# Designing a minibinder for a bacterial ParA family protein

Target: MVGLMKTIVIANQKGGSGKSTLTTHLAVAAETCGDGPVVLSDTDPQASTADWFNERRKGGLETPRYAPLNLAALRTTVDQLTAAGASYLFVDTAPSVGTVNAELFAVADLILIPLNPTPADMRALVKGLPMIKRSGRPFQFVLARVRPNLRNNEGVAIALETLGLVIPARMHERVVYAESFAHGKTAFEIEPEGKAVTELAGIWRAVKERTHESEKVRTGGQAA

Starting binder: MPTIVLQMADDDDDDDDERDFEVTLISAEGDLRGYGPRFRDRPPIRKLRQDDDGSLTFTMALTEDEFRDPEKVRRRIERLIA

Modelled complex:
Amino acid sequence: MVGLMKTIVIANQKGGSGKSTLTTHLAVAAETCGDGPVVLSDTDPQASTADWFNERRKGGLETPRYAPLNLAALRTTVDQLTAAGASYLFVDTAPSVGTVNAELFAVADLILIPLNPTPADMRALVKGLPMIKRSGRPFQFVLARVRPNLRNNEGVAIALETLGLVIPARMHERVVYAESFAHGKTAFEIEPEGKAVTELAGIWRAVKERTHESEKVRTGGQAA
Amino acid sequence: MPTIVLQMADDDDDDDDERDFEVTLISAEGDLRGYGPRFRDRPPIRKLRQDDDGSLTFTMALTEDEFRDPEKVRRRIERLIA
């Protein structure tokens, strides 16, 4: 169905974990796959997605687009982007307390929850998950900054599976993610045939599929 | 019900049916209130500790089947604190 923008909220449960890198890479993956136009926003006071976008524009790269998000006019912003023909809005969030993230979750078509495979991230998740569940919106986990530690990665994945759906594709710890982000780029520009691109495309495919499944359930099985 | 996270605890020259895992029990507020006093730092539980957020961490030997099945680990833990 063409014309209805999907809003994907990236709900970071722990700060400083490089999750803006996931958000920007997924947005570029979506554009690269032909699923655009994609718009990025963030709610982080550090505005690191905005900074990334500014560097990207300096380098002559025009997509994805960026829109500042005004929480007081959130529905209006979503409606305006939809009318302008955006296919996806990605909202990168800071770890949050209080009602700010609840309002964002209420407009989400999917809440994507990245985690590093550690007990510390699991502790933060367990604390934050009740607000996400209270939104009633679909959510899904993705492992990020995965290192070669098979048993510990699987131990966290197994625990996550008791809490919700886990994307099988994982974002591994790779130098290209941090290096590209610093220059307003992604792995798609730096190593377009590398493993980073392959895994990010896999994550995007899973997110896209989940978003379509959520739409069907929410509309009583009728696609618009 | 607490979320159970398993990580390798040992360097493991023991290749029998069981290996040591670090078990972390994590709950939303309230779930572990009834569990903490029931745990004892004695076999099969070792190195029992409680983190500031109320989660419990300890070492316990588990089989590969138990590692792969969180329900088996949960049931074994519940038997230990019954």

All structures and binding outcomes here are model predictions, not laboratory measurements.

## T24A/I26V/E64Q

Q: What is T24A/I26V/E64Q likely to do to binding?

A: Likely diminish it greatly, so the starting binder stays the reference, the design each variant must beat. Originally, T24 grazes target R123, I26 rests against target M122, R123 and V126, and E64 forms a salt bridge with target R151. The variant cannot be placed reliably. Smaller side chains and a lost charge could both contribute.

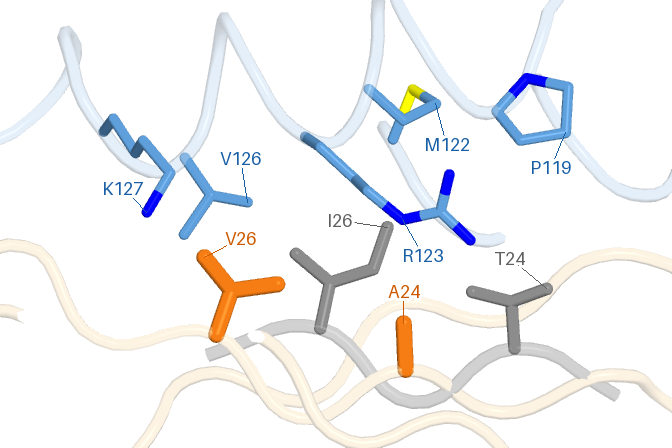
Binder substitutions I26V and T24A near target M122, R123 and V126, with old side chains gray, new ones orange and target residues blue. Throughout, dashed lines are the polar contacts of just the one model drawn; a bond that most other predictions lack is treated as absent in the text.

## G34A

Q: Is G34A predicted to be a stronger binder, a weaker binder or no different?

A: Stronger, and it becomes the reference. Neither residue makes lasting target contact from this spot in the binder's first helix. Alanine suits helices better than glycine, so it may steady the fold.

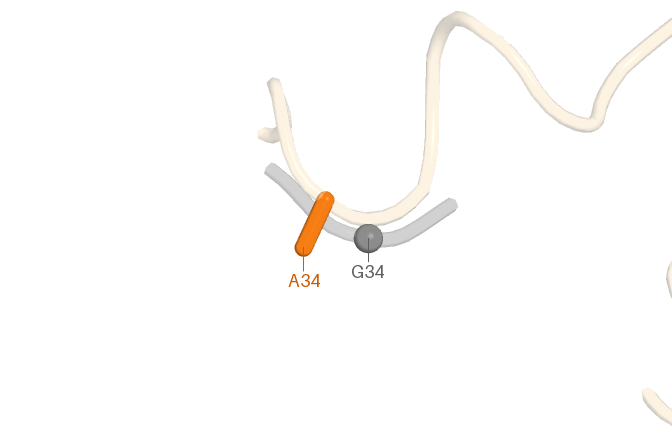
Binder substitution G34A, with no target residue close enough to draw.

## A9G

Q: Verdict on A9G?

A: Predicted to be detrimental, so it is dropped. This binder loop position has no consistent target contact before or after. Glycine's extra flexibility could be a cost, but the contacts offer no explanation.

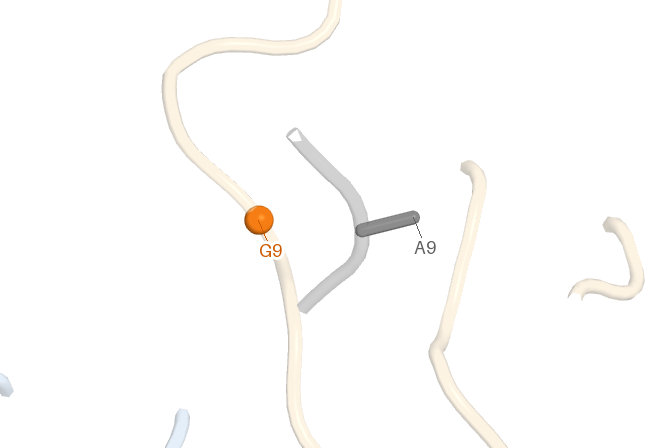
Binder substitution A9G, with no target residue in range.

## M8F/R19Q/I26L

Q: M8F/R19Q/I26L: keep or toss?

A: Toss; predicted binding worsens sharply. In the reference, M8 lies against target R151 and hydrogen-bonds through the backbone to target N152. Binder R19 sits near that same positive R151, and I26 covers target M122, R123 and V126. The variant has no trustworthy pose. Removing a like charge should help, but the reshaped hydrophobic side chains may outweigh that.

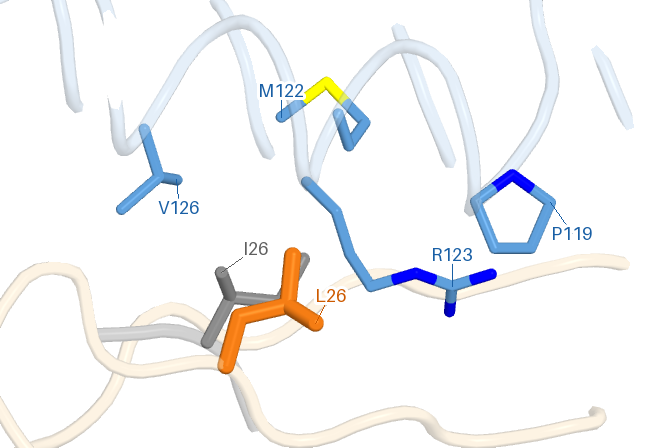
Binder substitution I26L beside target P119, M122, R123 and V126.

## A61S

Q: How is A61S likely to affect binding?

A: Likely diminish it, so A61 stays. Neither side chain on the binder's fourth strand engages the target. Elsewhere, A28 gains packing with target V126 while D53 loses packing with target R123, suggesting an indirect effect.

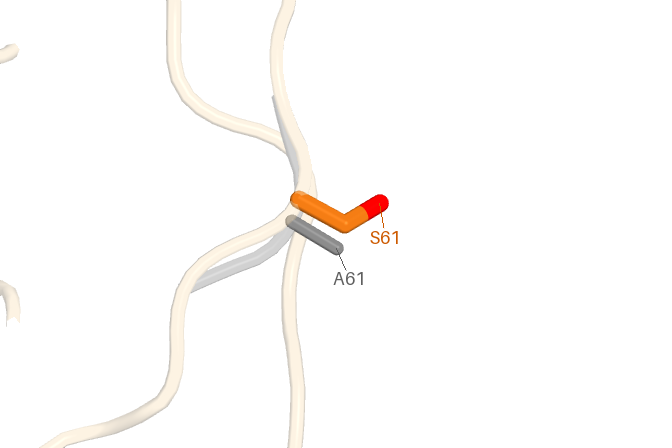
Binder substitution A61S, with no target residue near enough to show.

## V5T/L6A/S27H

Q: Which bin does the prediction put V5T/L6A/S27H in: stronger, weaker or no change?

A: Much weaker, and it is discarded. On the first strand, V5 packs against target M122, whereas T5 only skims target G155, V156 and A159. Binder positions 6 and 27 keep their faint contacts with target G155 and V126, respectively, and S55 loses its hydrogen bond to target R123. A less hydrophobic strand may be responsible, though no substitution is isolated.

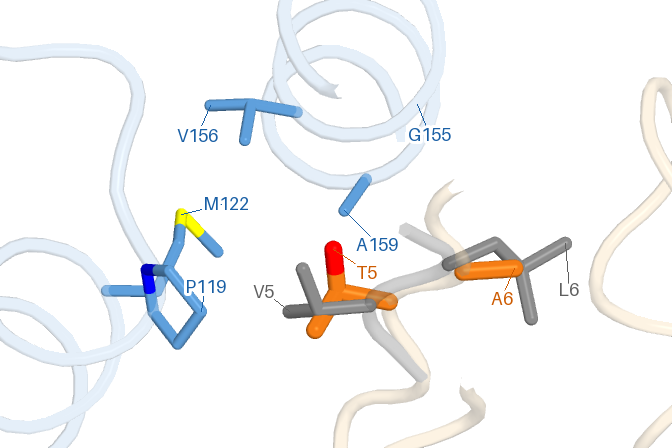
Binder substitutions V5T and L6A near target M122, G155, V156 and A159.

## Q7M

Q: What is the verdict on Q7M?

A: Beneficial in the prediction, making it the new reference. Both side chains reach from the first strand to target P119 and N152. Methionine is similarly long and flexible but nonpolar, which may suit the proline ring better.

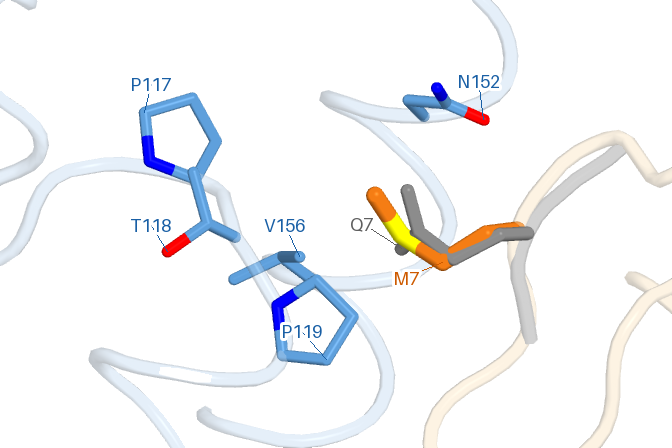
Binder substitution Q7M beside target P119 and N152.

## A9G with M7 present

Q: Keep or toss A9G on this reference?

A: Toss; modelled binding worsens greatly. G9 brushes target N152, which A9 does not, and the pose shifts. Binder V5 trades target M122 for V126 and L163, M7 trades target N152 for M122, and M8 leaves target R151. The looser loop may let the neighboring strand slide into a poorer fit.

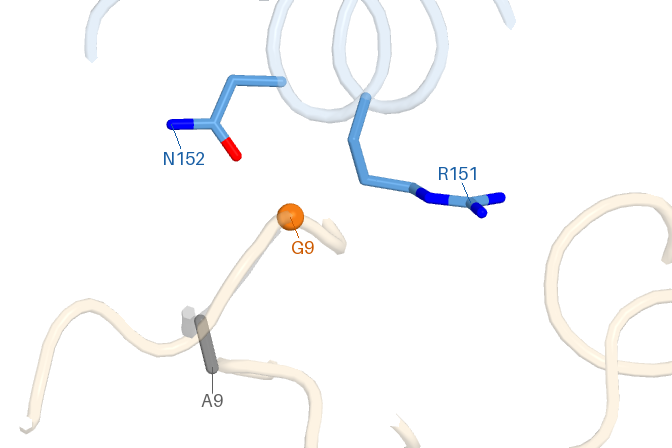
Binder substitution A9G near target R151 and N152, with the old binder laid onto the new pose.

## F67W

Q: What is F67W likely to do to binding?

A: Likely diminish it severely, so F67 stays. From the binder's second helix, F67 nestles against target R151, E154, G155 and I158. With tryptophan, no dependable pose emerges. Target G155 lacks a side chain and may leave a hollow that fits one ring but not two.

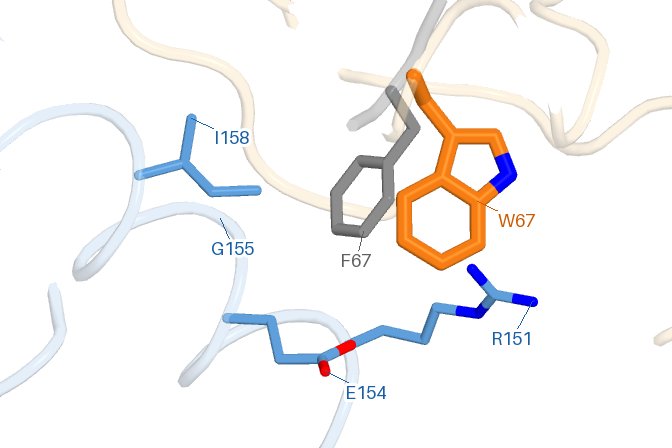
Binder substitution F67W, laid onto the earlier pose beside target R151, E154, G155 and I158.

## E64V

Q: Does E64V sort as stronger, weaker or unchanged?

A: A much weaker predicted binder, and it is rejected. E64, also on the second helix, pairs with target R151, while valine makes no steady contact. Binder R68 moves away from that arginine too, but relieving this repulsion apparently cannot make up for the salt bridge.

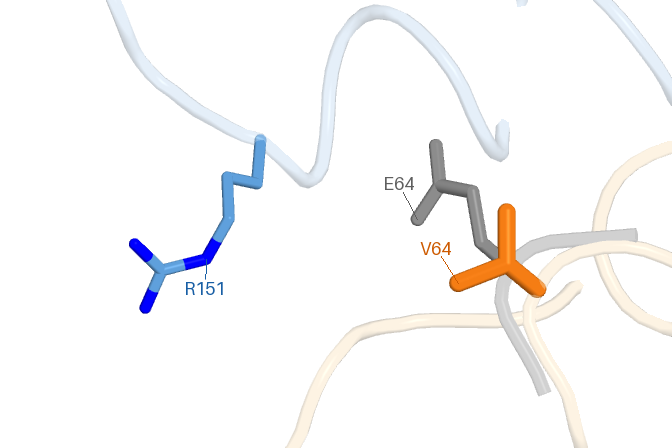
Binder substitution E64V beside target R151.

## A82E

Q: Verdict on A82E?

A: Predicted to be about neutral, so the reference stands. The binder's last residue makes no lasting target contact in either form, leaving the added charge without a partner there.

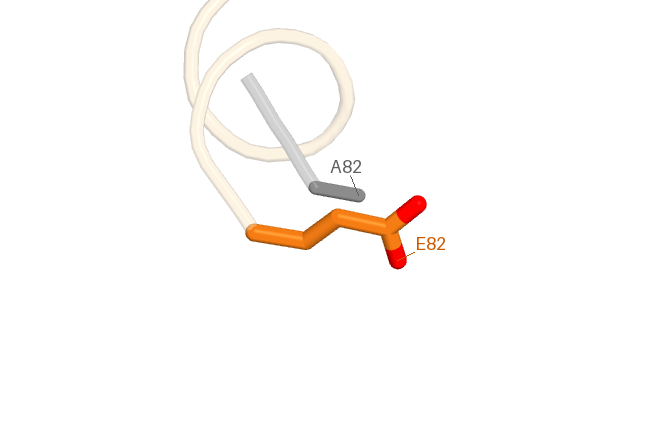
Binder substitution A82E, with no target residue nearby to draw.

## M7I

Q: M7I: keep or toss?

A: Either; predicted binding is about the same, and M7 stays. Isoleucine gives up target P119 and N152 and merely grazes target G155. Binder V5 leaves target M122, and M8 loses target R151 and N152. Meanwhile, I4 finds target L163 and L6 takes over target P119 and M122, so gains seem to offset losses.

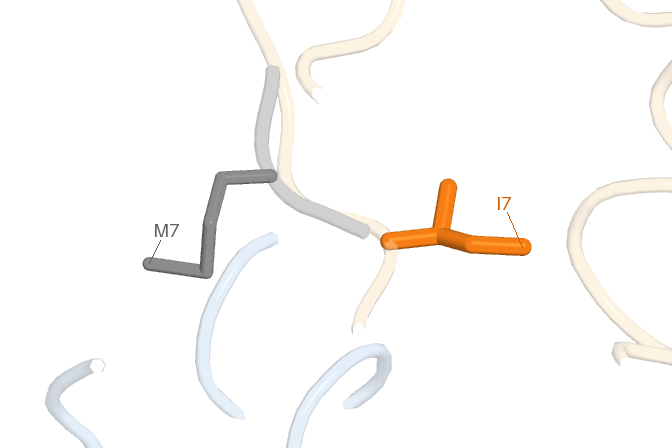
Binder substitution M7I, with the old binder laid onto the new pose and no target residue in range.

## M7Y

Q: What effect is M7Y likely to have on binding?

A: Likely diminish it, so it is dropped. Tyrosine retains methionine's contacts with target P119 and N152, and binder S27 gains a backbone hydrogen bond to target K127. These contacts do not explain the decline, though the rigid ring may fit less comfortably.

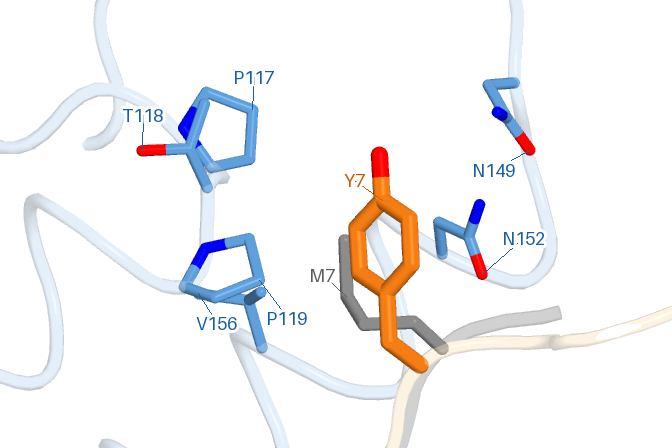
Binder substitution M7Y near target P119, N149 and N152.

## V5T/L6M/E64R

Q: Stronger, weaker or no change for V5T/L6M/E64R?

A: Far weaker in the prediction, so none is kept. In the reference, V5 meets target M122, L6 skims target G155 and V156, and E64 pairs with target R151. The variant has no reliable placement. Reversing that charge is a plausible cause, given E64V, but the strand substitutions may also matter.

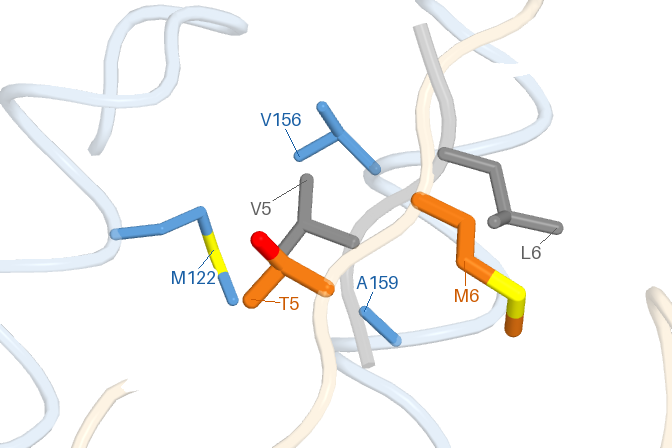
Binder substitutions V5T and L6M near target M122, V156 and A159.

## A9G/Q50E/A82E

Q: What is the verdict on A9G/Q50E/A82E?

A: Predicted to be beneficial, and all three enter the reference. Previously without a partner, position 9 now makes a backbone hydrogen bond to target N152. Position 50, on the third strand, and position 82 still lack steady contacts. The pose shifts: M1 settles onto target V126, L129 and L163, while V5 leaves target M122 and M7 leaves target P119 and N152. Alone, A9G is unfavorable, A82E is neutral and Q50E is untested, so no single substitution earns the credit.

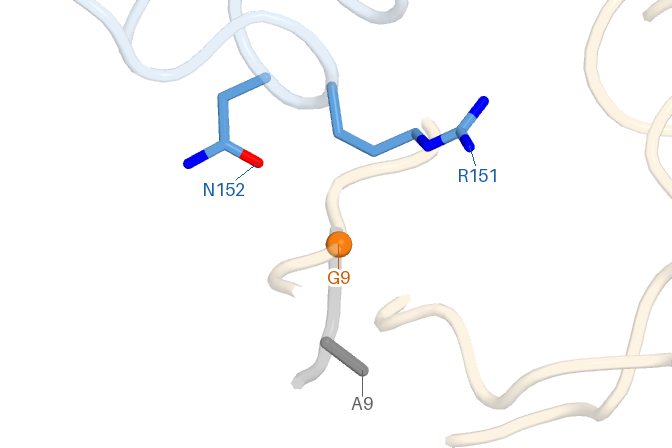
Binder substitution A9G near target R151 and N152, with the old binder overlaid on the new pose.

## F67W with G9/E50/E82 present

Q: Keep or toss F67W on this reference?

A: Toss; predicted binding worsens greatly. F67 still lies against target R151, E154, G155 and I158, and tryptophan again leaves the pose uncertain. The site appears just as intolerant of the larger ring.

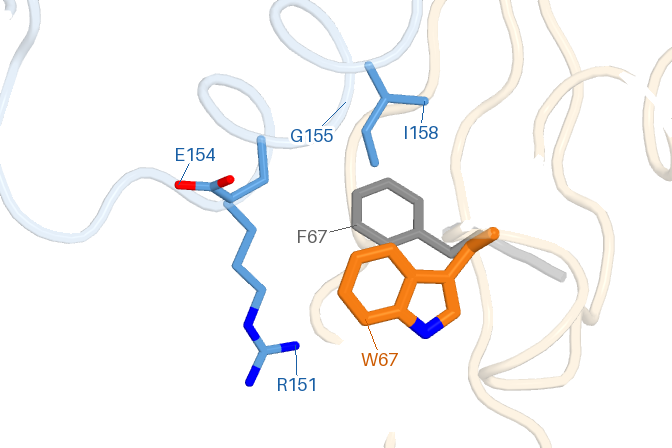
Binder substitution F67W by target R151, E154, G155 and I158.

## T3V

Q: What is T3V likely to do to binding?

A: Likely diminish it, so T3 stays. Near the binder's N-terminus, T3 has no steady contact, whereas valine packs against target V126 and L163. However, M1 loses both of these and target L129. Valine seems to displace a better occupant of that hydrophobic patch.

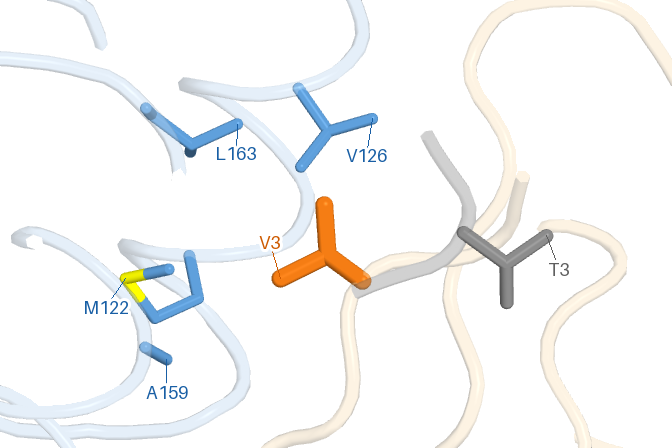
Binder substitution T3V near target M122, V126, A159 and L163.

## What the predictions favor

The best design carries Q7M/A9G/G34A/Q50E/A82E. Its predicted binding is far better than the starting binder's, and its interface is modelled with confidence.

Final binder: MPTIVLMMGDDDDDDDDERDFEVTLISAEGDLRAYGPRFRDRPPIRKLREDDDGSLTFTMALTEDEFRDPEKVRRRIERLIE

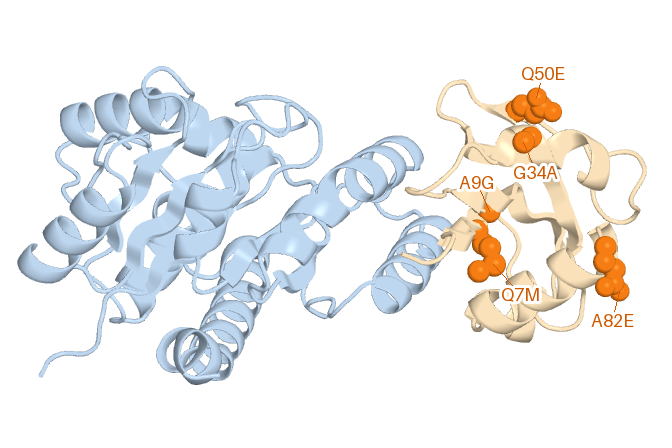
The final complex, with the target pale blue, the binder pale orange and side chains that differ from the start as orange spheres.

The predictions favor nonpolar side chains across the target's helical surface. Binder M1 covers target V126, L129 and L163, assisted by I4 and A28. L6 meets target P119, M122 and V156, M8 meets target P119 and N152, and I26 spans target M122, R123 and V126. F67 fits over target G155, with P70 against target I158 and T162.

They also favor acidic partners for the target's arginines: D51 and D53 for R123, supported by S55, and E64 for R151, against which binder F21 also rests. Binder R68 pairs with target E154, while G9 and D10 hydrogen-bond to target N152 and N149, respectively. Away from the target, the binder's first helix does better with alanine at 34.

The substitutions to avoid are tryptophan at binder position 67, loss of the acid at 64, tyrosine at 7, serine at 61 and valine at 3, where it competes with M1. Changes at V5 and I26 appear only in unfavorable combinations, so their individual costs are unknown. Glycine at 9 is favored only together with Q50E/A82E.